Reading a nanobody interface through its mutations

The target was a type III secretion protein from Gammaproteobacteria, possibly a single domain of it: MTDEKLIKTLADIGFMASSVGMSKHAFGIFSALESARPDSVLPTLGFALTFINKKMNQEALEILHKEAIPKDPDNPTVKAFIGMALMMEGRNMEGEDYLTTANKEGDEETSTMAKELLKNIRKG

The starting binder was a nanobody of 123 residues: QVQLQESGGGLVQAGGSLRLSCTTSGRTFSELNMSWFRQAPGEEREFVGAISKDGGSTDYADSVKGRFTISRDNAKNTFYLQMNSLKTEDTAVYYCAAAYSKIQSDAEYYRYWGQGTQVTVSS

Predicted structure:
Amino acid sequence: MTDEKLIKTLADIGFMASSVGMSKHAFGIFSALESARPDSVLPTLGFALTFINKKMNQEALEILHKEAIPKDPDNPTVKAFIGMALMMEGRNMEGEDYLTTANKEGDEETSTMAKELLKNIRKG
Amino acid sequence: QVQLQESGGGLVQAGGSLRLSCTTSGRTFSELNMSWFRQAPGEEREFVGAISKDGGSTDYADSVKGRFTISRDNAKNTFYLQMNSLKTEDTAVYYCAAAYSKIQSDAEYYRYWGQGTQVTVSS
Repeated sequence: MTDEKLIKTLADIGFMASSVGMSKHAFGIFSALESARPDSVLPTLGFALTFINKKMNQEALEILHKEAIPKDPDNPTVKAFIGMALMMEGRNMEGEDYLTTANKEGDEETSTMAKELLKNIRKG
Repeated sequence: QVQLQESGGGLVQAGGSLRLSCTTSGRTFSELNMSWFRQAPGEEREFVGAISKDGGSTDYADSVKGRFTISRDNAKNTFYLQMNSLKTEDTAVYYCAAAYSKIQSDAEYYRYWGQGTQVTVSS
């Protein structure tokens, strides 16, 4: 479907914009995705990552718990993002629990991300 | 999901008063810190004021201090901006914005925004 390819392309661009610090553009893209797919957790994850990249980890945690979890309560990718936000706050033990679950239960992309974050925690 | 809607804008003479309202979709309003911003044509969004989710902290831009009052009624899920002694330079589209963790004067820190309501102050 053409619409699905557009959604995926916009999501990829949104995550890229977030990772390079283009927060305004990332918010715009994820707002558009949220309007197109209001039940999807994907835009919520995009907003959360953008907040993490802006060093607003508490806002990311609030969005993940109050909006992402209700949309998809057992989603391993949501858990990976919670783990990431916790790690960035220095709450490594809590983050490790979430990341371990995400690594075990996630698809290949989610497991790869969780494994990388776990390496950073376990560097000691 | 958080959705915000402003109301109460309109045309008012200088020296007059106007009250803006911002409502959520009738959900967990009490979990949100709320802010008002405004934007005149060709300008960036300017912070007006904010109130914490428990109502215990407020902050105002210097340009509106003493003239504007922010309040919230968590029982009605409504956030207010009372604007008194209006000046022509107060003419703008007024937006409400919300965040979970803290009040913030920088617009780039807000994800949730209303559609805006026009306030026009005539001389």

The site lay mostly on the target's helices. It combined acidic residues (E34, E59, E62, E67), two lysines (K54, K66), the polar Q58 and several hydrophobic side chains (F27, F47, F51, I63 and, in a loop, M56). The nanobody approached it mainly through CDR3, its third binding loop. All structures and verdicts here came from computed predictions, with no affinity ever measured. Numbering runs sequentially along each chain and follows no antibody scheme. Every mutation was made in the binder, and each mutant was compared with the baseline, the best design up to that point.

When E to V at position 108 was made, predicted recognition of the target deteriorated. E108, in CDR3, had only grazed the target's K24, F27 and K54. The valine settled against target S23 and F27, but elsewhere binder Q1 lost its packing with target E34, as did binder E31 with target K66. A local hydrophobic gain may thus have been paid for by a shift in the overall fit.

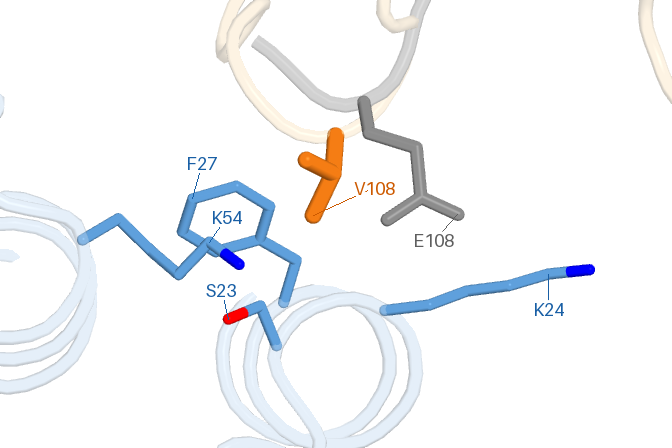
E to V at position 108, with the old side chain in gray, the new in orange, and target S23, K24, F27 and K54 in blue. In every panel, a dashed line is a polar contact in that particular model; the text goes by what most predictions agree on, which may be fewer bonds.

In the mutant combining Y to H at position 100, Y to R at position 109 and Y to E at position 110, the modelled interaction was strongly disfavoured. Binder Y100 had lain across target E59, E62, I63 and K66, Y109 had rested on target K54 and M56, and Y110 had brushed target F27. With all three tyrosines replaced, no reliable binding arrangement emerged, and this mutant could not show which loss mattered.

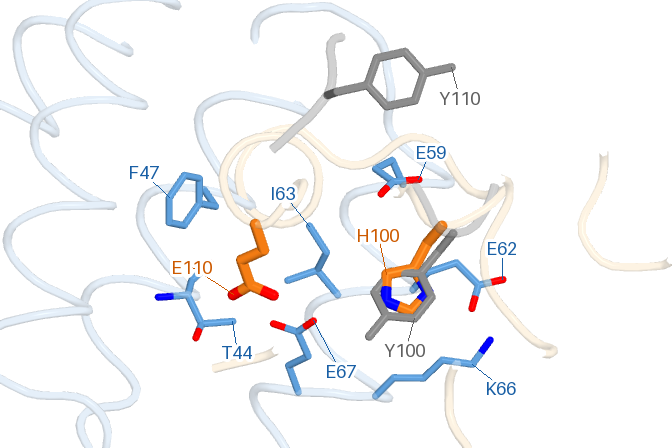
Y to H at position 100 and Y to E at position 110, overlaid on the baseline pose, with target residues including F47, E59 and E67.

S to F at position 101 yielded a binder predicted to grip the target far less firmly. The serine had tucked against target Q58 and E59, hydrogen bonding to E59 through both backbone and side chain. The mutant could not be placed with confidence, plausibly because a phenyl ring needed much more room than this close approach allowed.

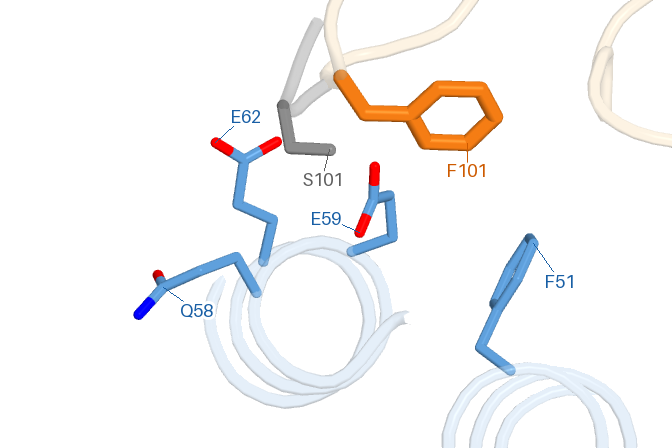
S to F at position 101, beside target F51, Q58, E59 and E62.

Consider Y to H at position 100 alone, which greatly worsened predicted binding and left the docking uncertain. Besides its broad packing, the tyrosine had made a backbone hydrogen bond to target E59 and a side-chain one to target E67. Histidine is also aromatic and polar, but it was probably too short to cover that surface and still reach E67.

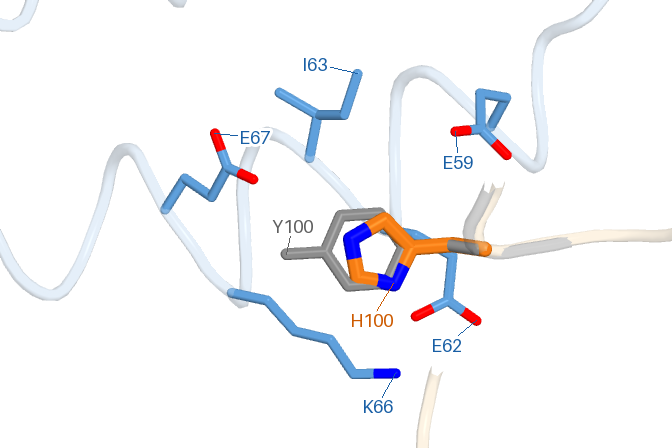
Y to H at position 100, overlaid on the baseline pose, with target E59, E62, I63, K66 and E67.

Scoring of S to H at position 101 with R to M at position 111 placed the mutant far below the baseline, without a trustworthy model of the complex. Binder R111 had formed salt bridges with target E34 and E67 while leaning on F47 and F51. Methionine could offer those rings a hydrophobic chain but had no charge for the glutamates, and histidine added bulk at position 101. Either change could have been responsible.

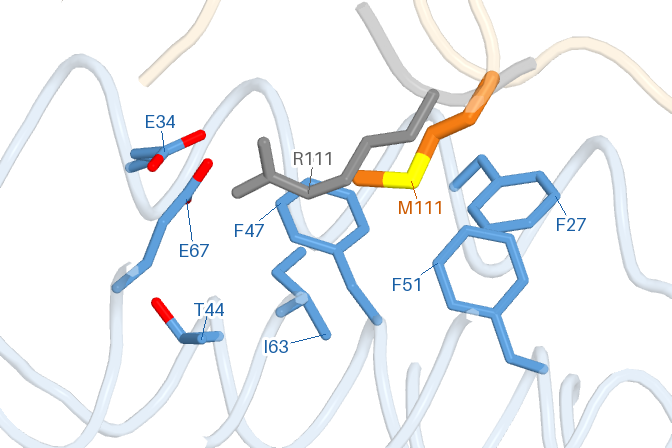
R to M at position 111, among target residues including E34, F47, F51 and E67.

When G to D at position 56 was made, predicted recognition continued essentially unaltered. This CDR2 position had no lasting contact with the target as either residue, so the added charge presumably had little to act on. The mutation was not kept.

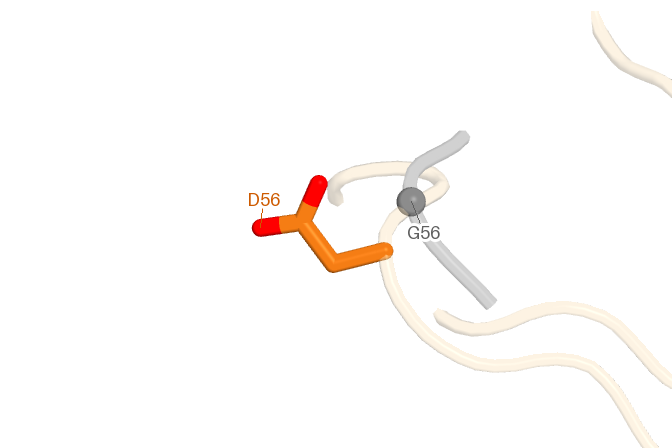
G to D at position 56, with no target residue near enough to draw.

With Y to N at position 109, the modelled interaction was favoured. The tyrosine had simply rested against target K54 and M56, whereas asparagine kept the M56 contact and formed a hydrogen bond to K54. An amide oxygen is a good acceptor for a lysine's charged tip, which may explain why the smaller residue did better. This mutant became the baseline.

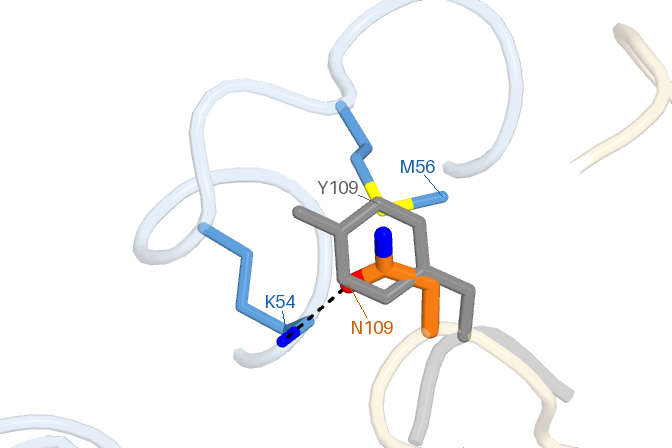
Y to N at position 109, beside target K54 and M56.

Together, S to R at position 101, E to Q at position 108 and Y to F at position 112 yielded a binder expected to hold the target far less firmly. In the baseline, the backbone of binder E108 had hydrogen bonded to target K54, and the hydroxyl of Y112 to target E67. The mutant had no dependable placement. Crowding by arginine near target Q58 and E59 would match the phenylalanine result at position 101, though the mutations were not separated.

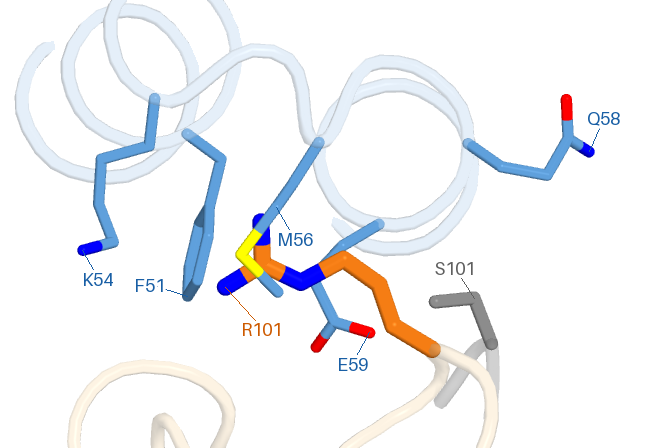
S to R at position 101, overlaid on the baseline pose, with target F51, K54, M56, Q58 and E59.

Consider E to Q at position 31 with Y to M at position 100, a pair that sharply worsened predicted binding and gave no convincing complex. Binder E31, in CDR1, had formed a salt bridge with target K66, which neutral glutamine could not reproduce. Methionine lacked both the flat ring of Y100 and the hydroxyl that had reached target E67. The earlier histidine mutant made position 100 the likelier cause.

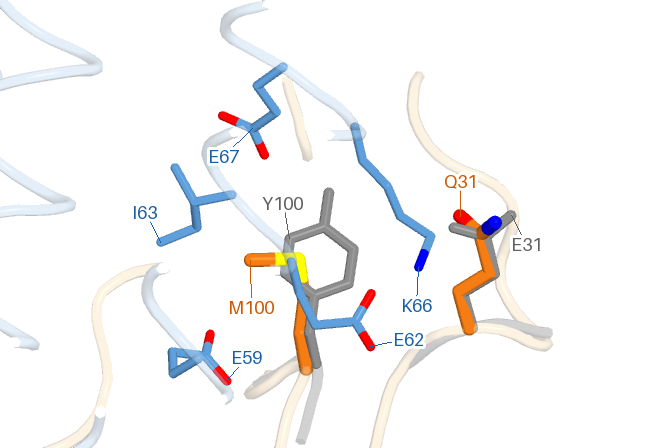
Y to M at position 100 and E to Q at position 31, overlaid on the baseline pose, with target E59, E62, I63, K66 and E67.

Scoring of N to I at position 109 put the mutant far below the baseline, with its position on the target unresolved. Isoleucine is close to asparagine in size, but it branches near the backbone and its side chain cannot hydrogen bond to target K54. Since both tyrosine and asparagine had been accommodated, the missing polar group or the branching seemed a better explanation than bulk.

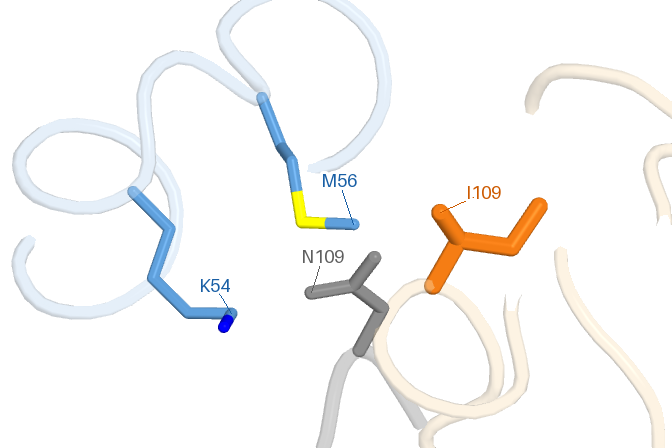
N to I at position 109, beside target K54 and M56.

When R to L at position 111 and Y to L at position 112 were made together, predicted recognition deteriorated severely, and no credible docking remained. Leucines could replace neither the arginine's salt bridge to target E34 nor the tyrosine's hydrogen bond to target E67. Hydrophobicity alone apparently did not suffice for this pair of positions, despite the nearby target F47 and F51.

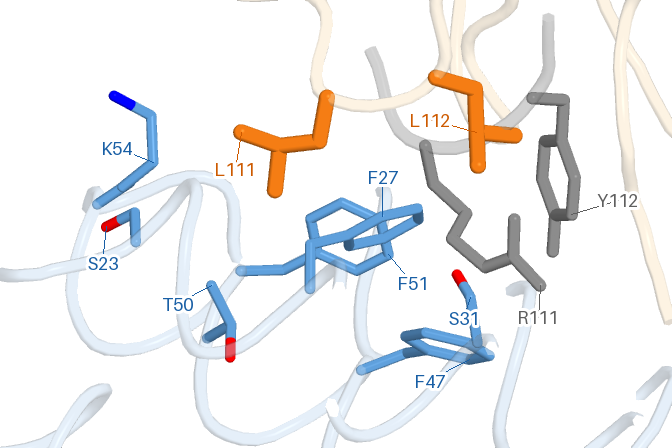
R to L at position 111 and Y to L at position 112, with target residues including F27, F47, F51 and K54.

With A to I at position 99 and Q to M at position 104, the computed interaction was favoured. Both CDR3 positions had made only glancing contact before. Now I99 pressed against target E59 and M104 against target M56, although binder E31 lost its salt bridge to target K66. The added packing plausibly outweighed that loss, but neither mutation could be credited alone. Both entered the baseline.

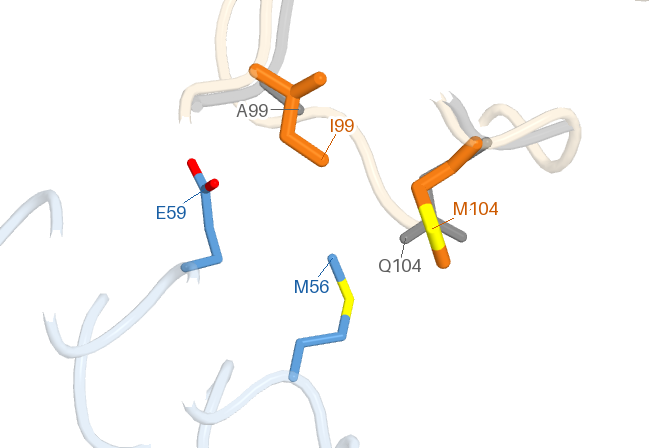
A to I at position 99 and Q to M at position 104, beside target M56 and E59.

Combining Y to P at position 100, S to G at position 101 and R to N at position 111 yielded a binder predicted to grip far more weakly, with no well-defined bound position. Proline removed the aromatic ring and constrained the backbone, glycine removed the side chain beside target Q58 and E59, and asparagine lacked the length and charge to bridge target E34 and E67. Any of these could have contributed.

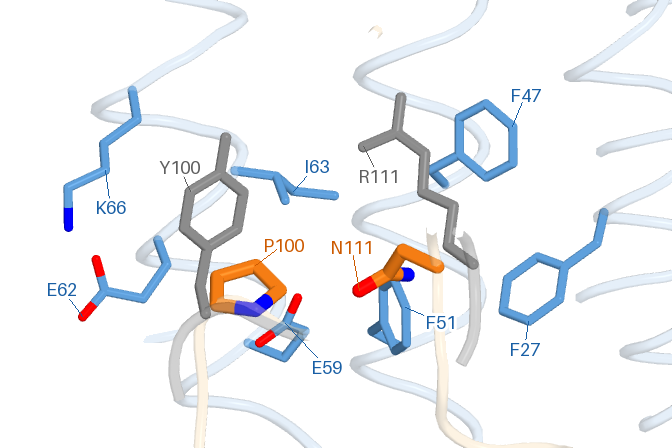
Y to P at position 100 and R to N at position 111, overlaid on the baseline pose, with target residues including F47, F51, E59 and I63.

Consider E to R at position 31 with Y to F at position 110, which made predicted binding much worse. Position 31 still lay against target K66, position 110 still skimmed target F27, and binder Q1 even gained contact with target E34. These contacts did not explain the drop. Repulsion between the new arginine and K66 was one possibility, but the lost tyrosine hydroxyl could not be excluded.

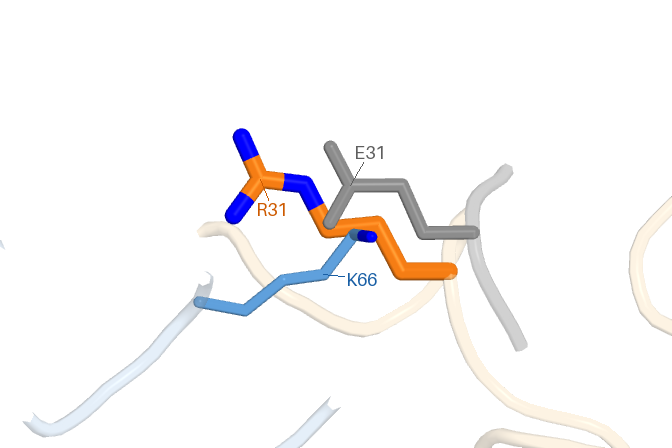
E to R at position 31, beside target K66.

Scoring of M to Q at position 104, D to E at position 106 and Y to F at position 112 placed the mutant above the baseline. The restored glutamine still lay against target M56, and position 106 had no persistent contact before or after. F112 gave up the hydrogen bond to target E67, while binder N109 gained packing against target K54. A subtle resettling of CDR3 might have helped, but the contacts gave no clear cause. All three mutations were carried forward.

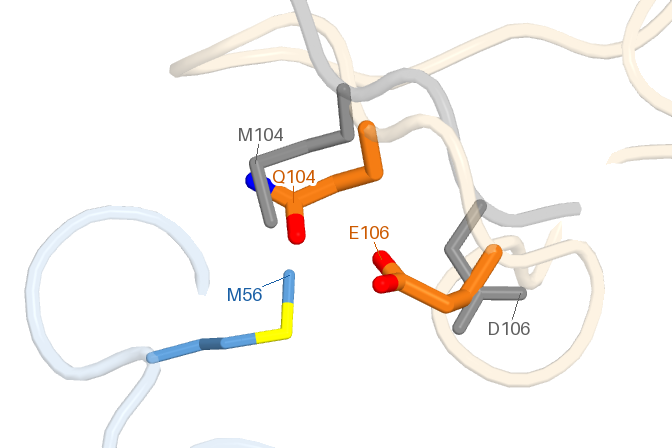
M to Q at position 104 and D to E at position 106, with target M56.

When Y to S at position 100 and E to W at position 108 were made, predicted recognition deteriorated steeply, and the complex could not be modelled reliably. Serine kept a hydroxyl but lacked the ring that had spanned the target surface from E59 to E67. Tryptophan added bulk where E108 had only lightly met target F27 and K54, which may have compounded the loss.

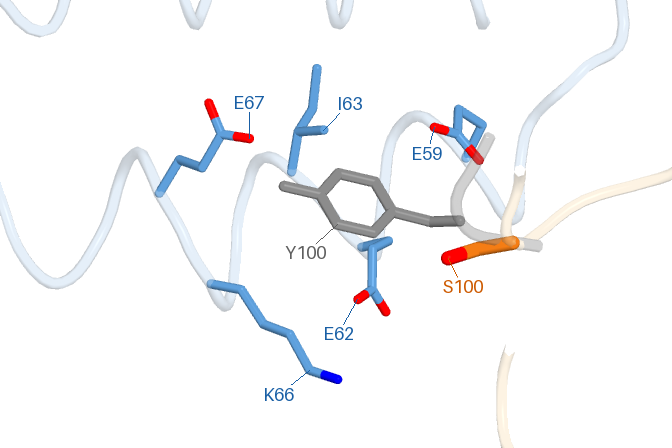
Y to S at position 100, with target E59, E62, I63, K66 and E67.

With S to T at position 101 and Y to L at position 110, the modelled interaction was heavily disfavoured, leaving no secure placement. Threonine retained the hydroxyl, but its extra methyl group may have crowded target Q58 and E59. Alternatively, binder Y110 may have supported the loop's shape despite scarcely reaching target F27.

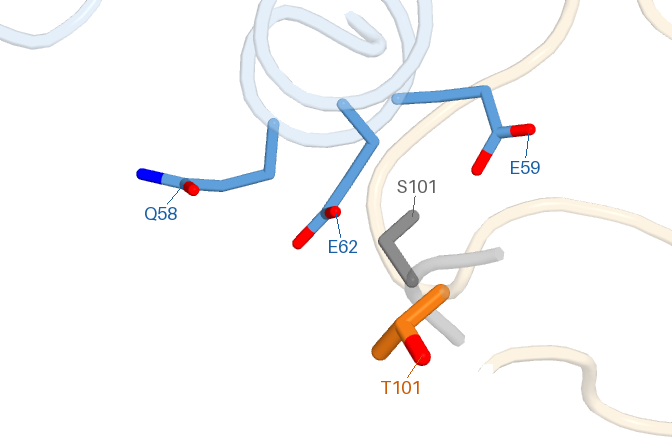
S to T at position 101, overlaid on the baseline pose, with target Q58, E59 and E62.

S to A at position 101 with K to A at position 102 yielded a binder predicted to grip about as firmly as the baseline. A101 lost the side-chain hydrogen bond to target E59 but preserved the backbone bond and the packing with Q58 and E59. Position 102 made no stable contact either way. This suggested that small size mattered more than the hydroxyl at position 101. The baseline stayed as it was.

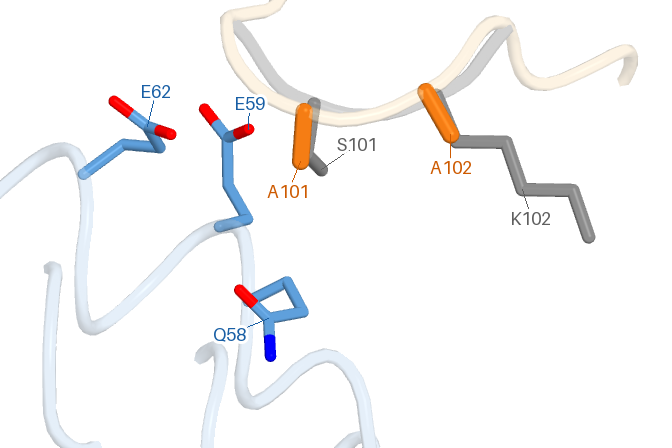
S to A at position 101 and K to A at position 102, beside target Q58, E59 and E62.

The best design overall carried A to I at position 99, D to E at position 106, Y to N at position 109 and Y to F at position 112, with position 104 back at its original glutamine. It ranked far above the start in the predictions, and its interface was modelled with confidence.

Its sequence was: QVQLQESGGGLVQAGGSLRLSCTTSGRTFSELNMSWFRQAPGEEREFVGAISKDGGSTDYADSVKGRFTISRDNAKNTFYLQMNSLKTEDTAVYYCAAIYSKIQSEAENYRFWGQGTQVTVSS

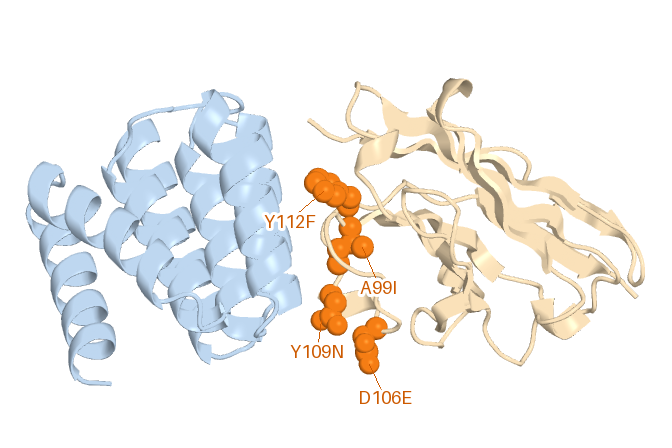
The whole final complex, with the target in pale blue, the binder in pale orange and the side chains that differ from the start as orange spheres.

The predictions favoured a binder whose interface was carried by CDR3 positions 100, 101, 109 and 111. Position 100 called for tyrosine, with its ring along target E59, E62, I63 and K66 and its hydroxyl at E67. Position 101 suited a small residue, serine or apparently alanine, with its backbone bonded to target E59. Position 109 did best with asparagine, hydrogen bonding to target K54 beside M56. At position 111, arginine served both the target's E34 and E67 and its F47 and F51, although it was only ever replaced alongside other mutations.

Around that core, the favoured design had isoleucine at position 99 against target E59, glutamine at position 104 against M56 and glutamate at position 31 against K66, and it managed without a hydroxyl at position 112. The clearest things to avoid were histidine at position 100, a bulky ring at 101, valine at 108 and isoleucine at 109. On the weaker evidence of combined mutations, the predictions also argued against removing the charge at position 111, reversing it at 31 or replacing the tyrosine at 110.